# Substitutions in an antibody Fv directed at 6-carboxy-5,6,7,8-tetrahydropterin synthase

The target was a bacterial 6-carboxy-5,6,7,8-tetrahydropterin synthase.

Target sequence: MVRLTRAIEFSSSLRYFRPELPEAENARLFGPCVRTHGHNYRLEVTLRGEPDPVTGMVLDLKDLKVVLEREVEARFDHRDLVLDTPYFEKQVPTPENFALLLHRLVAAALPKGLLERTRLYQDADTFVDVVDPERS

Starting Fv, numbered sequentially along each chain: VH: QITLKESGPTLVKPTQTLTLTCTFSGFSISTAALRVSWIRQPPGKALEWLALIFSSGAVDNNPSLKSRLTVTKDTSKNQVVLTMTNMDPVDTATYYCAREYLFIPGDYWGQGTLVTVSS VL: DIQMTQSPSSLSTSVGDRVTITCRASQGIFALLAWYQQKPGKAPKLLIYEAIYLRSGVASRFSGSGSGTDFTFTISSLQPEDVATYFCQQNISEPWTFGQGTKLEIK

Predicted complex (target, then binder):
């Protein structure tokens, strides 16, 4: 059993804002984050599996590259998370919420059980890990 | 022009094994990140997902049918094959294959084939 | 398993009317929801993916909205060719599941 990690980097703009709340309440809750800002994200994806007896691969790296480019980069790179995507209508794009979303998008694009963990960095000092709750 | 076509028997007896073939034209089933689903629809009922085969050849089966399903691909013939064992009258349905490419699910479907299971 | 519940189960209305169909997931699916049109004896046709994105070549009178658990499909002005069954599908968690469908007719 081996673990394989591949990373992808992308950049997005965002703000923390609840459209159902008054402007003053948003400012109180989110401070400066109520204004548009950006992050250079790094997402690490860790797979867990056995090397195939014929190919020696857990997953073909071409397939993993395509999954990350299409599921993550194509959706979020050079985009505003709130204005340009449907995912943050009812939740703010905190690193926790974004990491949960990214984990599910990548998991849905891979064979069941292959994705062990995603790790999202919004900067060099801060990351969020997501693992499947059914892992024990 | 991308097309998918299901082929196989239209009448099967209970306990027999069903084999259906999905033949693709206009693209290769070896394309990276390409996925192919088998889906069925009993008359007048909702669609039921059966299985998904990835470009790698890995297969995810619906857990409720897992022991009965085998999905393989033949890249030289550009085909995906579904085998379903121990057929029962409740398995009477129209069987479809569908393509999933990138993050767009079910972007191309075959026309479907009705399989009737009766004595 | 994630259950997908559509409302209404059937609908009869006039050409030119606005049609609204809802789909509710039993748990959060973010926006990984597709809408299909199916005419009798035909394969499903994808209209909308990821809740809001209209597939290329689909008429602009079709639209989708929603996220999380509650989703809406809208036909802004019903046309005669829109008589069909419409259903949603979640594709975030296996087994992937479909709504039971909404049969749309013109009275």
């Amino acid at each position: 059993m081996v673990r394989l990690t591949r990373a992808i980097e992308f950049s997005s703009s965002l703000r923390y804002f609840r459209p159902e709340l008054p402007e003053a309440e948003n400012a109180r809750l989110f401070g400066p984050c109520v204004r548009t800002h950006g992050h250079n994200y790094r997402l690490e994806v860790t797979l867990r599996g056995e090397p195939d007896p014929v190919t020696g691969m857990v997953l073909d790296l071409k397939d993993l590259k395509v999954v990350l480019e299409r599921e993550v980069e194509a959706r979020f790179d050079h985009r505003d998370l709130v204005l340009d995507t449907p995912y943050f209508e009812k939740q703010v794009p905190t690193p926790e919420n974004f990491a949960l979303l990214l984990h599910r998008l990548v998991a849905a694009a891979l064979p069941k059980g292959l994705l062990e963990r995603t790790r999202l960095y919004q900067d060099a000092d801060t990351f969020v890990d997501v693992v499947d709750p059914e892992r024990s | 022009q991308i097309t998918l076509k299901e082929s196989g028997p239209t009448l099967v007896k209970p306990t027999q094994t069903l084999t259906l073939t999905c033949t693709f034209s206009g693209f290769s089933i070896s394309t990276a990140a390409l996925r192919v689903s088998w889906i069925r629809q009993p008359p007048g009922k909702a669609l039921e997902w059966l299985a998904l085969i990835f470009s790698s050849g890995a297969v995810d089966n619906n857990p409720s049918l897992k022991s009965r399903l085998t999905v393989t691909k033949d890249t030289s013939k550009n085909q995906v094959v579904l085998t379903m064992t121990n057929m029962d009258p409740v398995d009477t349905a129209t069987y479809y294959c569908a393509r999933e490419y990138l993050f767009i699910p079910g972007d191309y479907w075959g026309q479907g084939t009705l399989v009737t299971v009766s004595s | 398993d994630i259950q997908m519940t559509q409302s209404p189960s059937s609908l009869s209305t006039s050409v030119g009317d606005r049609v609204t169909i809802t789909c509710r997931a039993s748990q959060g699916i973010f926006a990984l929801l597709a809408w299909y049109q199916q005419k009798p004896g035909k394969a499903p046709k994808l209209l909308i993916y990821e809740a809001i994105y209209l597939r290329s070549g689909v008429a602009s009178r079709f639209s989708g909205s929603g996220s999380g658990t509650d989703f809406t499909f809208t036909i802004s002005s019903l046309q005669p060719e829109d008589v069909a069954t419409y259903f949603c599908q979640q594709n975030i968690s296996e087994p992937w599941t479909f709504g039971q469908g909404t049969k749309l007719e013109i009275k």

All structures and binding outcomes described here rest on computational prediction, not on measurement.

## Trial 1: light-chain glutamate 50 to glutamine

With light-chain glutamate 50 changed to glutamine, the binder was predicted to bind far worse than the starting design. In CDR-L2, Glu50 had formed a salt bridge with target Arg75 and a hydrogen bond to target Tyr87. The variant could not be placed reliably, but glutamine lacks the negative charge, which suggested that the salt bridge mattered.

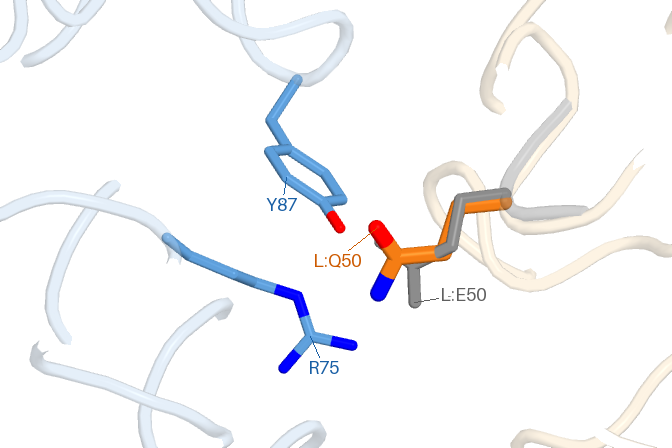
Light-chain glutamate 50 (gray) to glutamine (orange), overlaid on the earlier pose, with target Arg75 and Tyr87 (blue). These views use one predicted model apiece and draw its polar contacts as dashes; a bond that most other predictions lack is treated as absent in the text.

## Trial 2: heavy-chain serine 56 to aspartate

Heavy-chain serine 56 to aspartate amounted to a large predicted setback. Ser56, in CDR-H2, had only grazed target Leu59 and Asp63. A carboxylate here may have been repelled by target Asp63, although the variant gave no dependable pose to confirm this.

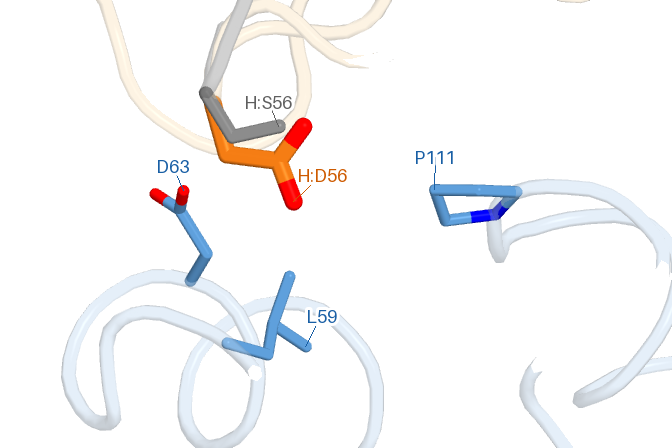
Heavy-chain serine 56 to aspartate, overlaid on the earlier pose, with target Leu59, Asp63 and Pro111.

## Trial 3: heavy-chain phenylalanine 54 to methionine

For the heavy-chain phenylalanine 54 to methionine variant, predicted binding strength shrank sharply. The CDR-H2 ring had rested against target Leu110 and Pro111, whereas the variant's placement was uncertain. Flexible methionine, though hydrophobic, probably could not replace a flat aromatic face. The starting design remained the current lead.

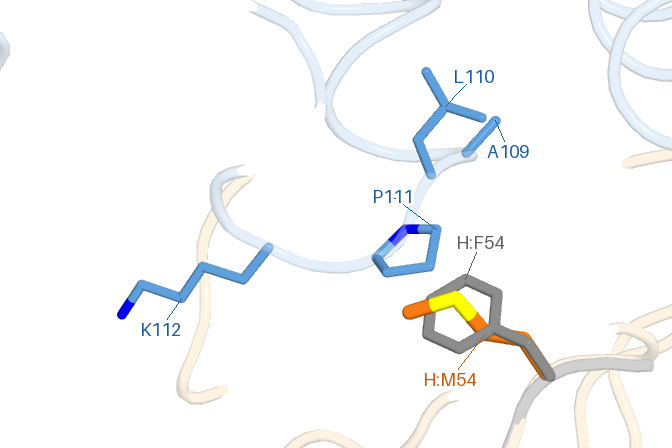
Heavy-chain phenylalanine 54 to methionine, overlaid on the earlier pose, with target Ala109 through Lys112.

## Trial 4: light-chain glutamate 94 to lysine

Light-chain glutamate 94 to lysine yielded a tighter predicted binder, which became the current lead. Glu94, in CDR-L3, had merely brushed target Lys112. Lys94 lay against target Ala108 and hydrogen-bonded to the backbone of that residue and of Leu110. Light-chain Trp96 also met target Ala108, while heavy-chain Arg35 lost its hydrogen bond there. A target helix ends in this region, and its exposed carbonyls plausibly suited a positively charged donor.

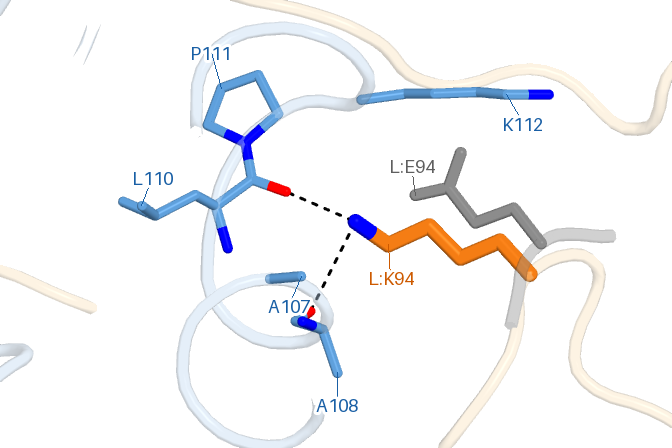
Light-chain glutamate 94 to lysine, with target Ala108, Leu110 and Lys112.

## Trial 5: light-chain isoleucine 52 to valine

Modelling indicated that light-chain isoleucine 52 to valine left the interface about as strong as before, and it was not adopted. Both side chains contacted target Pro86 from CDR-L2, so the extra carbon of isoleucine appeared dispensable.

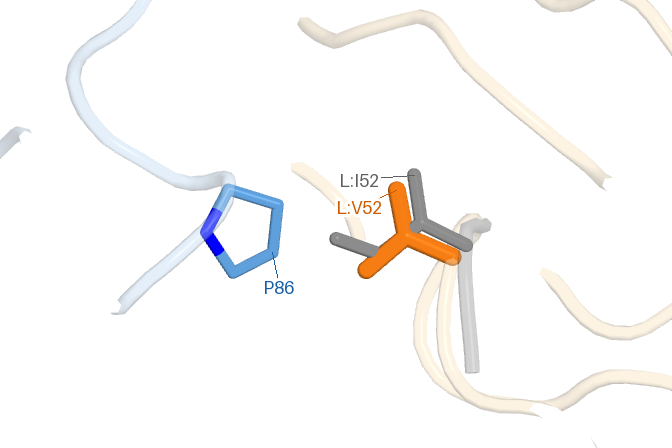
Light-chain isoleucine 52 to valine, with target Pro86.

## Trial 6: light-chain phenylalanine 30 to tyrosine

As for light-chain phenylalanine 30 to tyrosine, the design ended up with better predicted binding and became the current lead. In CDR-L1, Tyr30 kept the contacts with target Leu101 and Arg104 and also reached target Tyr87, against which light-chain Glu50 now packed as well. Heavy-chain Arg35 regained its hydrogen bond to the target Ala108 backbone, while light-chain Tyr53 lost one to the target Asp84 backbone. Closer packing around target Tyr87 may have supplied the gain.

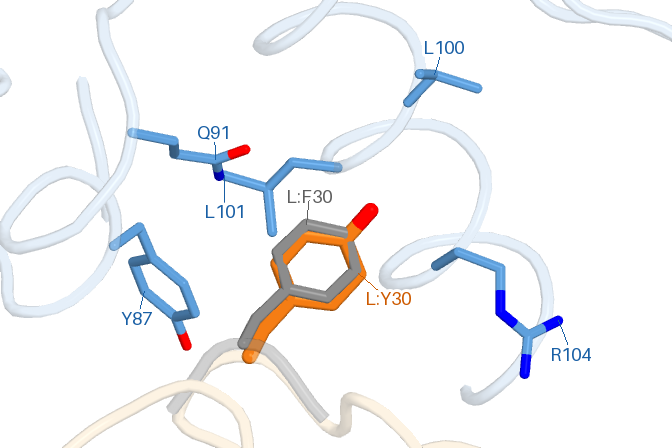
Light-chain phenylalanine 30 to tyrosine, with target Tyr87, Leu101 and Arg104.

## Trial 7: light-chain tryptophan 96 to phenylalanine

The computed result for light-chain tryptophan 96 to phenylalanine was a setback, so tryptophan stayed. The smaller CDR-L3 ring scarcely reached target Ala108, on which Trp96 had rested, and light-chain Tyr30, Leu32 and Glu50 all lost their packing against target Tyr87. These losses apparently outweighed new contacts from heavy-chain Ala32 to target Asp63 and from light-chain Tyr53 to target Asp84.

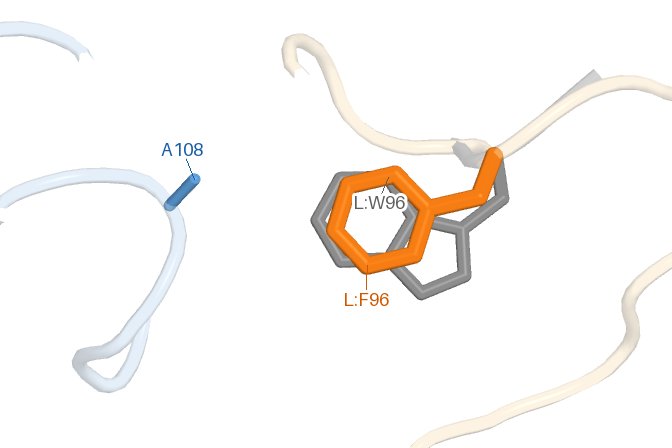
Light-chain tryptophan 96 to phenylalanine, with target Ala108.

## Trial 8: heavy-chain phenylalanine 103 to tyrosine

For the heavy-chain phenylalanine 103 to tyrosine variant, expected binding strength persisted, and the current lead stood. Phe103, in CDR-H3, had lain across target Arg70, Glu71 and Arg75, of which tyrosine retained only Arg75. Light-chain Tyr53 recovered its hydrogen bond to the target Asp84 backbone, perhaps offsetting the loss.

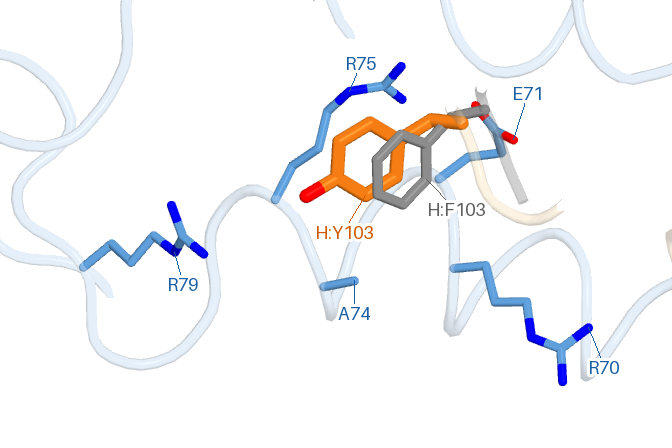
Heavy-chain phenylalanine 103 to tyrosine, with target Arg70, Glu71 and Arg75.

## Trial 9: heavy-chain leucine 102 to glycine and light-chain leucine 32 to valine

Applied together, heavy-chain leucine 102 to glycine and light-chain leucine 32 to valine yielded a tighter modelled binder, which became the current lead. Leu102 in CDR-H3 had packed against target Arg70, and Leu32 in CDR-L1 against target Tyr87 and Leu105. Their smaller replacements made only glancing contact.

Elsewhere, heavy-chain Ala32 and Ala33 gained contacts with target Asp63 and Val67, respectively, and heavy-chain Arg35 exchanged its hydrogen bond to target Ala108 for a salt bridge with target Glu71. Packing was lost between heavy-chain Phe103 and target Arg70, and between light-chain Tyr30 and target Tyr87. Removing bulk may have let CDR-H1 settle against the target helix, but neither substitution could be credited alone.

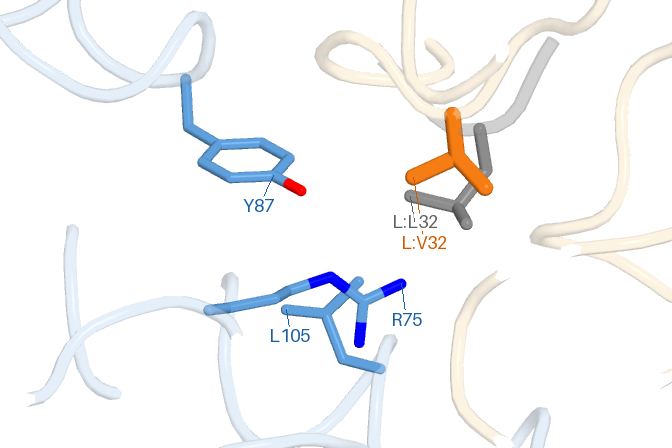
Light-chain leucine 32 to valine, with target Arg75, Tyr87 and Leu105.

## Trial 10: heavy-chain phenylalanine 103 to threonine

According to the model, heavy-chain phenylalanine 103 to threonine left binding essentially intact, and it was not carried forward. Threonine kept the contact with target Arg75 but not Ala74. Heavy-chain Ser55 gained a hydrogen bond to target Asp63, heavy-chain Arg35 met target Ala109, and light-chain Tyr30 returned to target Tyr87. An aromatic ring thus seemed unnecessary here.

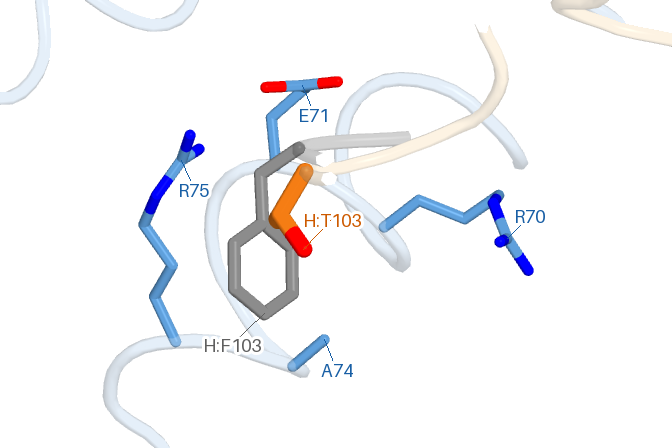
Heavy-chain phenylalanine 103 to threonine, with target Ala74 and Arg75.

## Trial 11: heavy-chain arginine 35 to lysine and light-chain isoleucine 52 to valine

With heavy-chain arginine 35 to lysine and light-chain isoleucine 52 to valine, the binder was predicted to bind about as well as before, and neither was kept. Lys35 preserved the salt bridge to target Glu71 and Val52 the contact with target Pro86, although heavy-chain Ala33 lost its packing against target Val66. Either cation appeared able to pair with the glutamate.

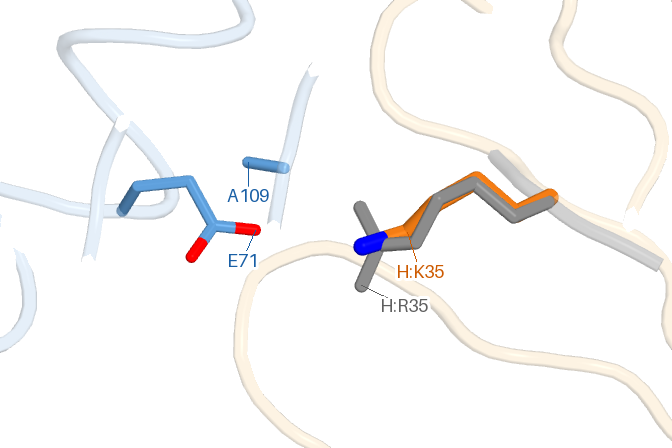
Heavy-chain arginine 35 to lysine, with target Glu71 and Ala109.

## Trial 12: heavy-chain phenylalanine 103 to tyrosine

Tried on the current lead, heavy-chain phenylalanine 103 to tyrosine was a neutral change in predicted binding and was set aside. Both rings lay against target Ala74 and Arg75, and a new hydrogen bond from light-chain Tyr53 to target Arg79 brought no evident benefit.

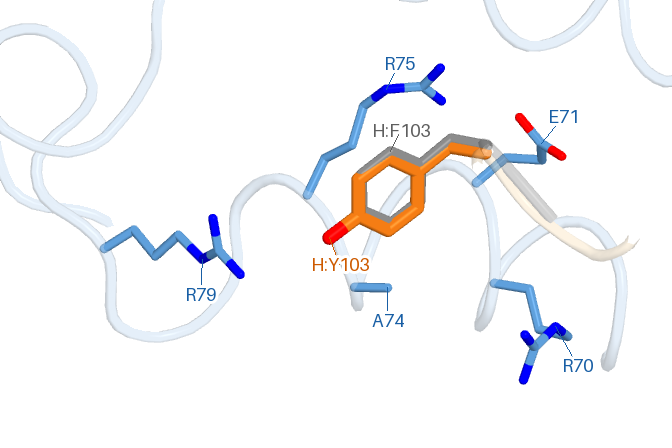
Heavy-chain phenylalanine 103 to tyrosine, with target Ala74, Arg75 and Arg79.

## Trial 13: light-chain tryptophan 96 to leucine

For the light-chain tryptophan 96 to leucine variant, computed binding strength held steady, leaving the current lead unchanged. Leucine gave up the packing against target Ala108 and found no lasting partner. The contacts did not explain why this was tolerated when phenylalanine had not been, though the two were tested in different backgrounds.

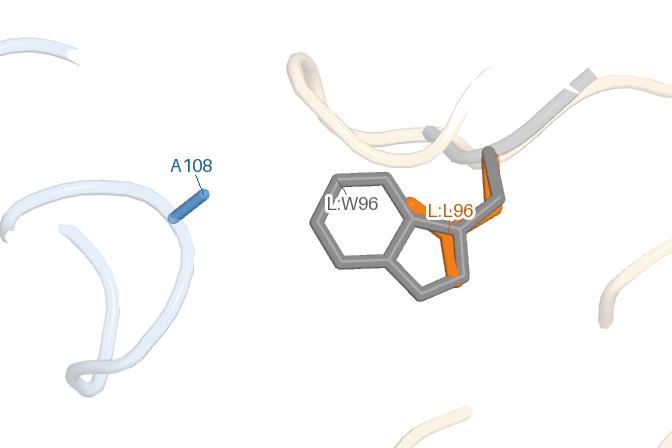
Light-chain tryptophan 96 to leucine, with target Ala108.

## Trial 14: heavy-chain phenylalanine 54 to proline

Heavy-chain phenylalanine 54 to proline yielded a far looser predicted binder and was discarded. Proline did not maintain the contacts with target Leu110 and Pro111. Heavy-chain Ala33 also lost target Val66 and Val67, and heavy-chain Arg35 traded its salt bridge for a hydrogen bond to the target Ala108 backbone, while light-chain Tyr30 regained target Tyr87. As with methionine, the missing ring was a likely cause, possibly compounded by proline's backbone constraint.

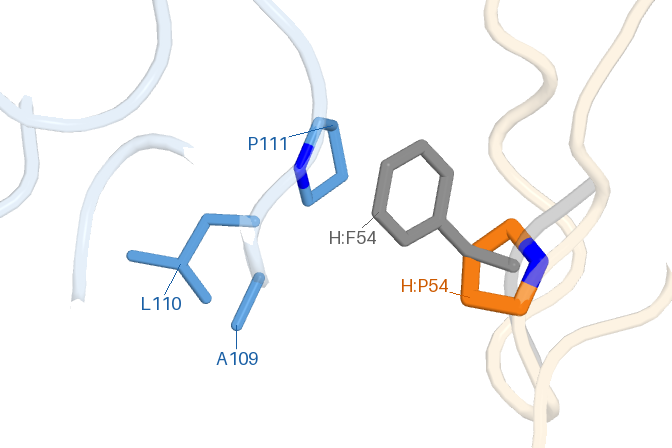
Heavy-chain phenylalanine 54 to proline, with target Ala109, Leu110 and Pro111.

## Trial 15: heavy-chain alanine 32 to proline and light-chain tyrosine 30 to aspartate

In the model, heavy-chain alanine 32 to proline with light-chain tyrosine 30 to aspartate preserved the strength of the interface, and the pair was not adopted. Pro32, like alanine, contacted target Asp63 and Val66. Asp30 lost target Gln91 but kept Leu101 and formed a salt bridge with Arg104. This bridge and a hydrogen bond from heavy-chain Ser55 to target Asp63 may have balanced the packing lost by light-chain Glu50 and Lys94 at target Tyr87 and Ala108.

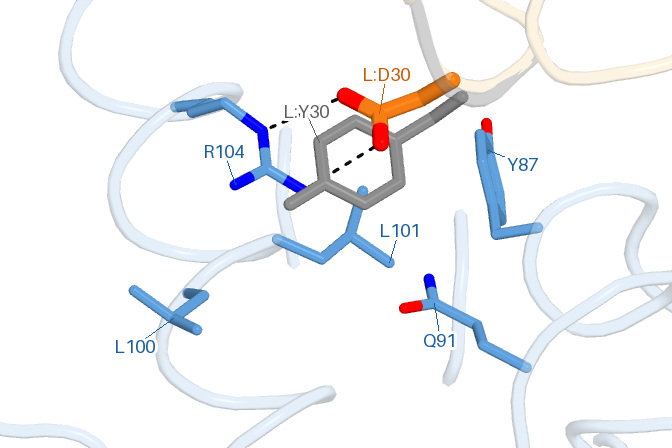
Light-chain tyrosine 30 to aspartate, with target Gln91, Leu101 and Arg104.

## Trial 16: light-chain isoleucine 52 to valine

As for light-chain isoleucine 52 to valine alone, predicted binding ended up about level with the current lead, which was retained. Either branched side chain again seemed sufficient to cover target Pro86.

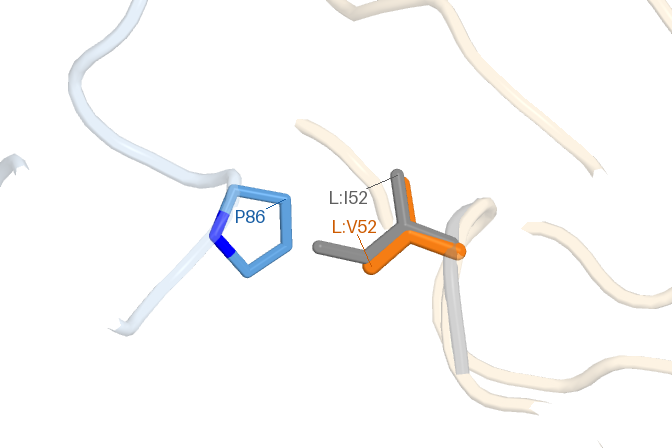
Light-chain isoleucine 52 to valine, with target Pro86.

## Trial 17: heavy-chain alanine 32 to phenylalanine

Heavy-chain alanine 32 to phenylalanine yielded a binder predicted to be equivalent to the current lead, and it was not kept. The ring added target Lys62 to the existing contacts with Asp63 and Val66. The heavy-chain Ala33 backbone also hydrogen-bonded to target Asp63, and heavy-chain Arg35 met target Ala109. The position apparently accommodated bulk without rewarding it.

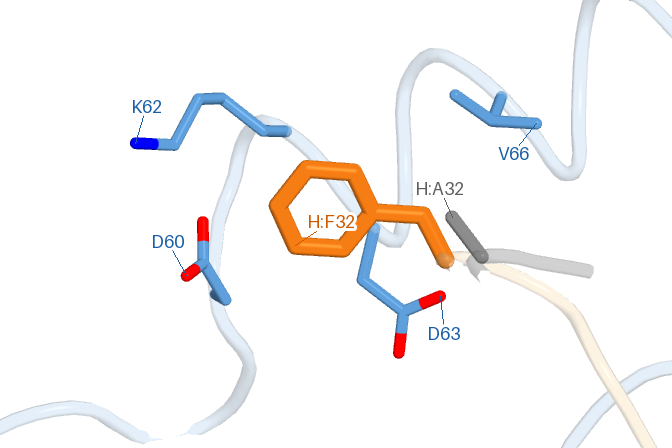
Heavy-chain alanine 32 to phenylalanine, with target Lys62, Asp63 and Val66.

## The resulting design and the target's preferences

The best design overall came from trial 9 and was predicted to bind far better than the start, with a confidently modelled interface. It combined heavy-chain leucine 102 to glycine with the light-chain substitutions glutamate 94 to lysine, phenylalanine 30 to tyrosine and leucine 32 to valine.

Final sequence: VH: QITLKESGPTLVKPTQTLTLTCTFSGFSISTAALRVSWIRQPPGKALEWLALIFSSGAVDNNPSLKSRLTVTKDTSKNQVVLTMTNMDPVDTATYYCAREYGFIPGDYWGQGTLVTVSS VL: DIQMTQSPSSLSTSVGDRVTITCRASQGIYAVLAWYQQKPGKAPKLLIYEAIYLRSGVASRFSGSGSGTDFTFTISSLQPEDVATYFCQQNISKPWTFGQGTKLEIK

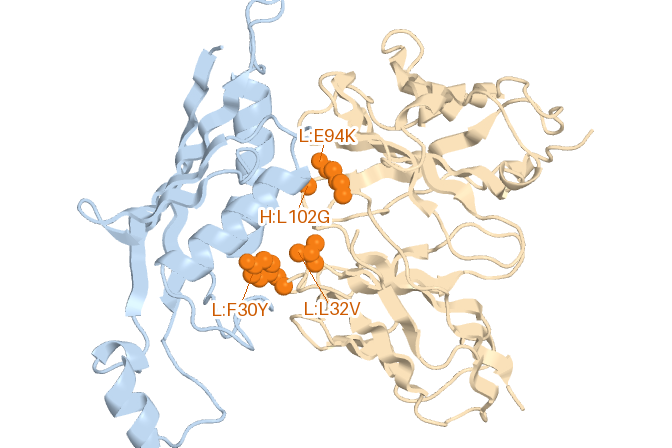
The final complex, with the target in pale blue, the binder in pale orange and side chains differing from the start as orange spheres.

The predictions most strongly favored keeping an aromatic ring at heavy-chain position 54, against target Leu110 and Pro111, and a carboxylate at light-chain position 50, facing target Arg75 and Tyr87. They also favored light-chain Lys94 as a donor to the target backbone at Ala108 and Leu110, and light-chain Tyr30 beside target Leu101 and Arg104, where aspartate was tolerated in a paired substitution. Smaller residues at heavy-chain 102 and light-chain 32 were preferred together, with a cation at heavy-chain 35 then reaching target Glu71.

Heavy-chain positions 32 and 103 and light-chain position 52 accepted the alternatives tried, whereas light-chain 96 gave mixed results and was safest as tryptophan. The changes to avoid, on these predictions, were removing the ring of heavy-chain Phe54, neutralizing light-chain Glu50, and placing aspartate at heavy-chain 56 near target Asp63.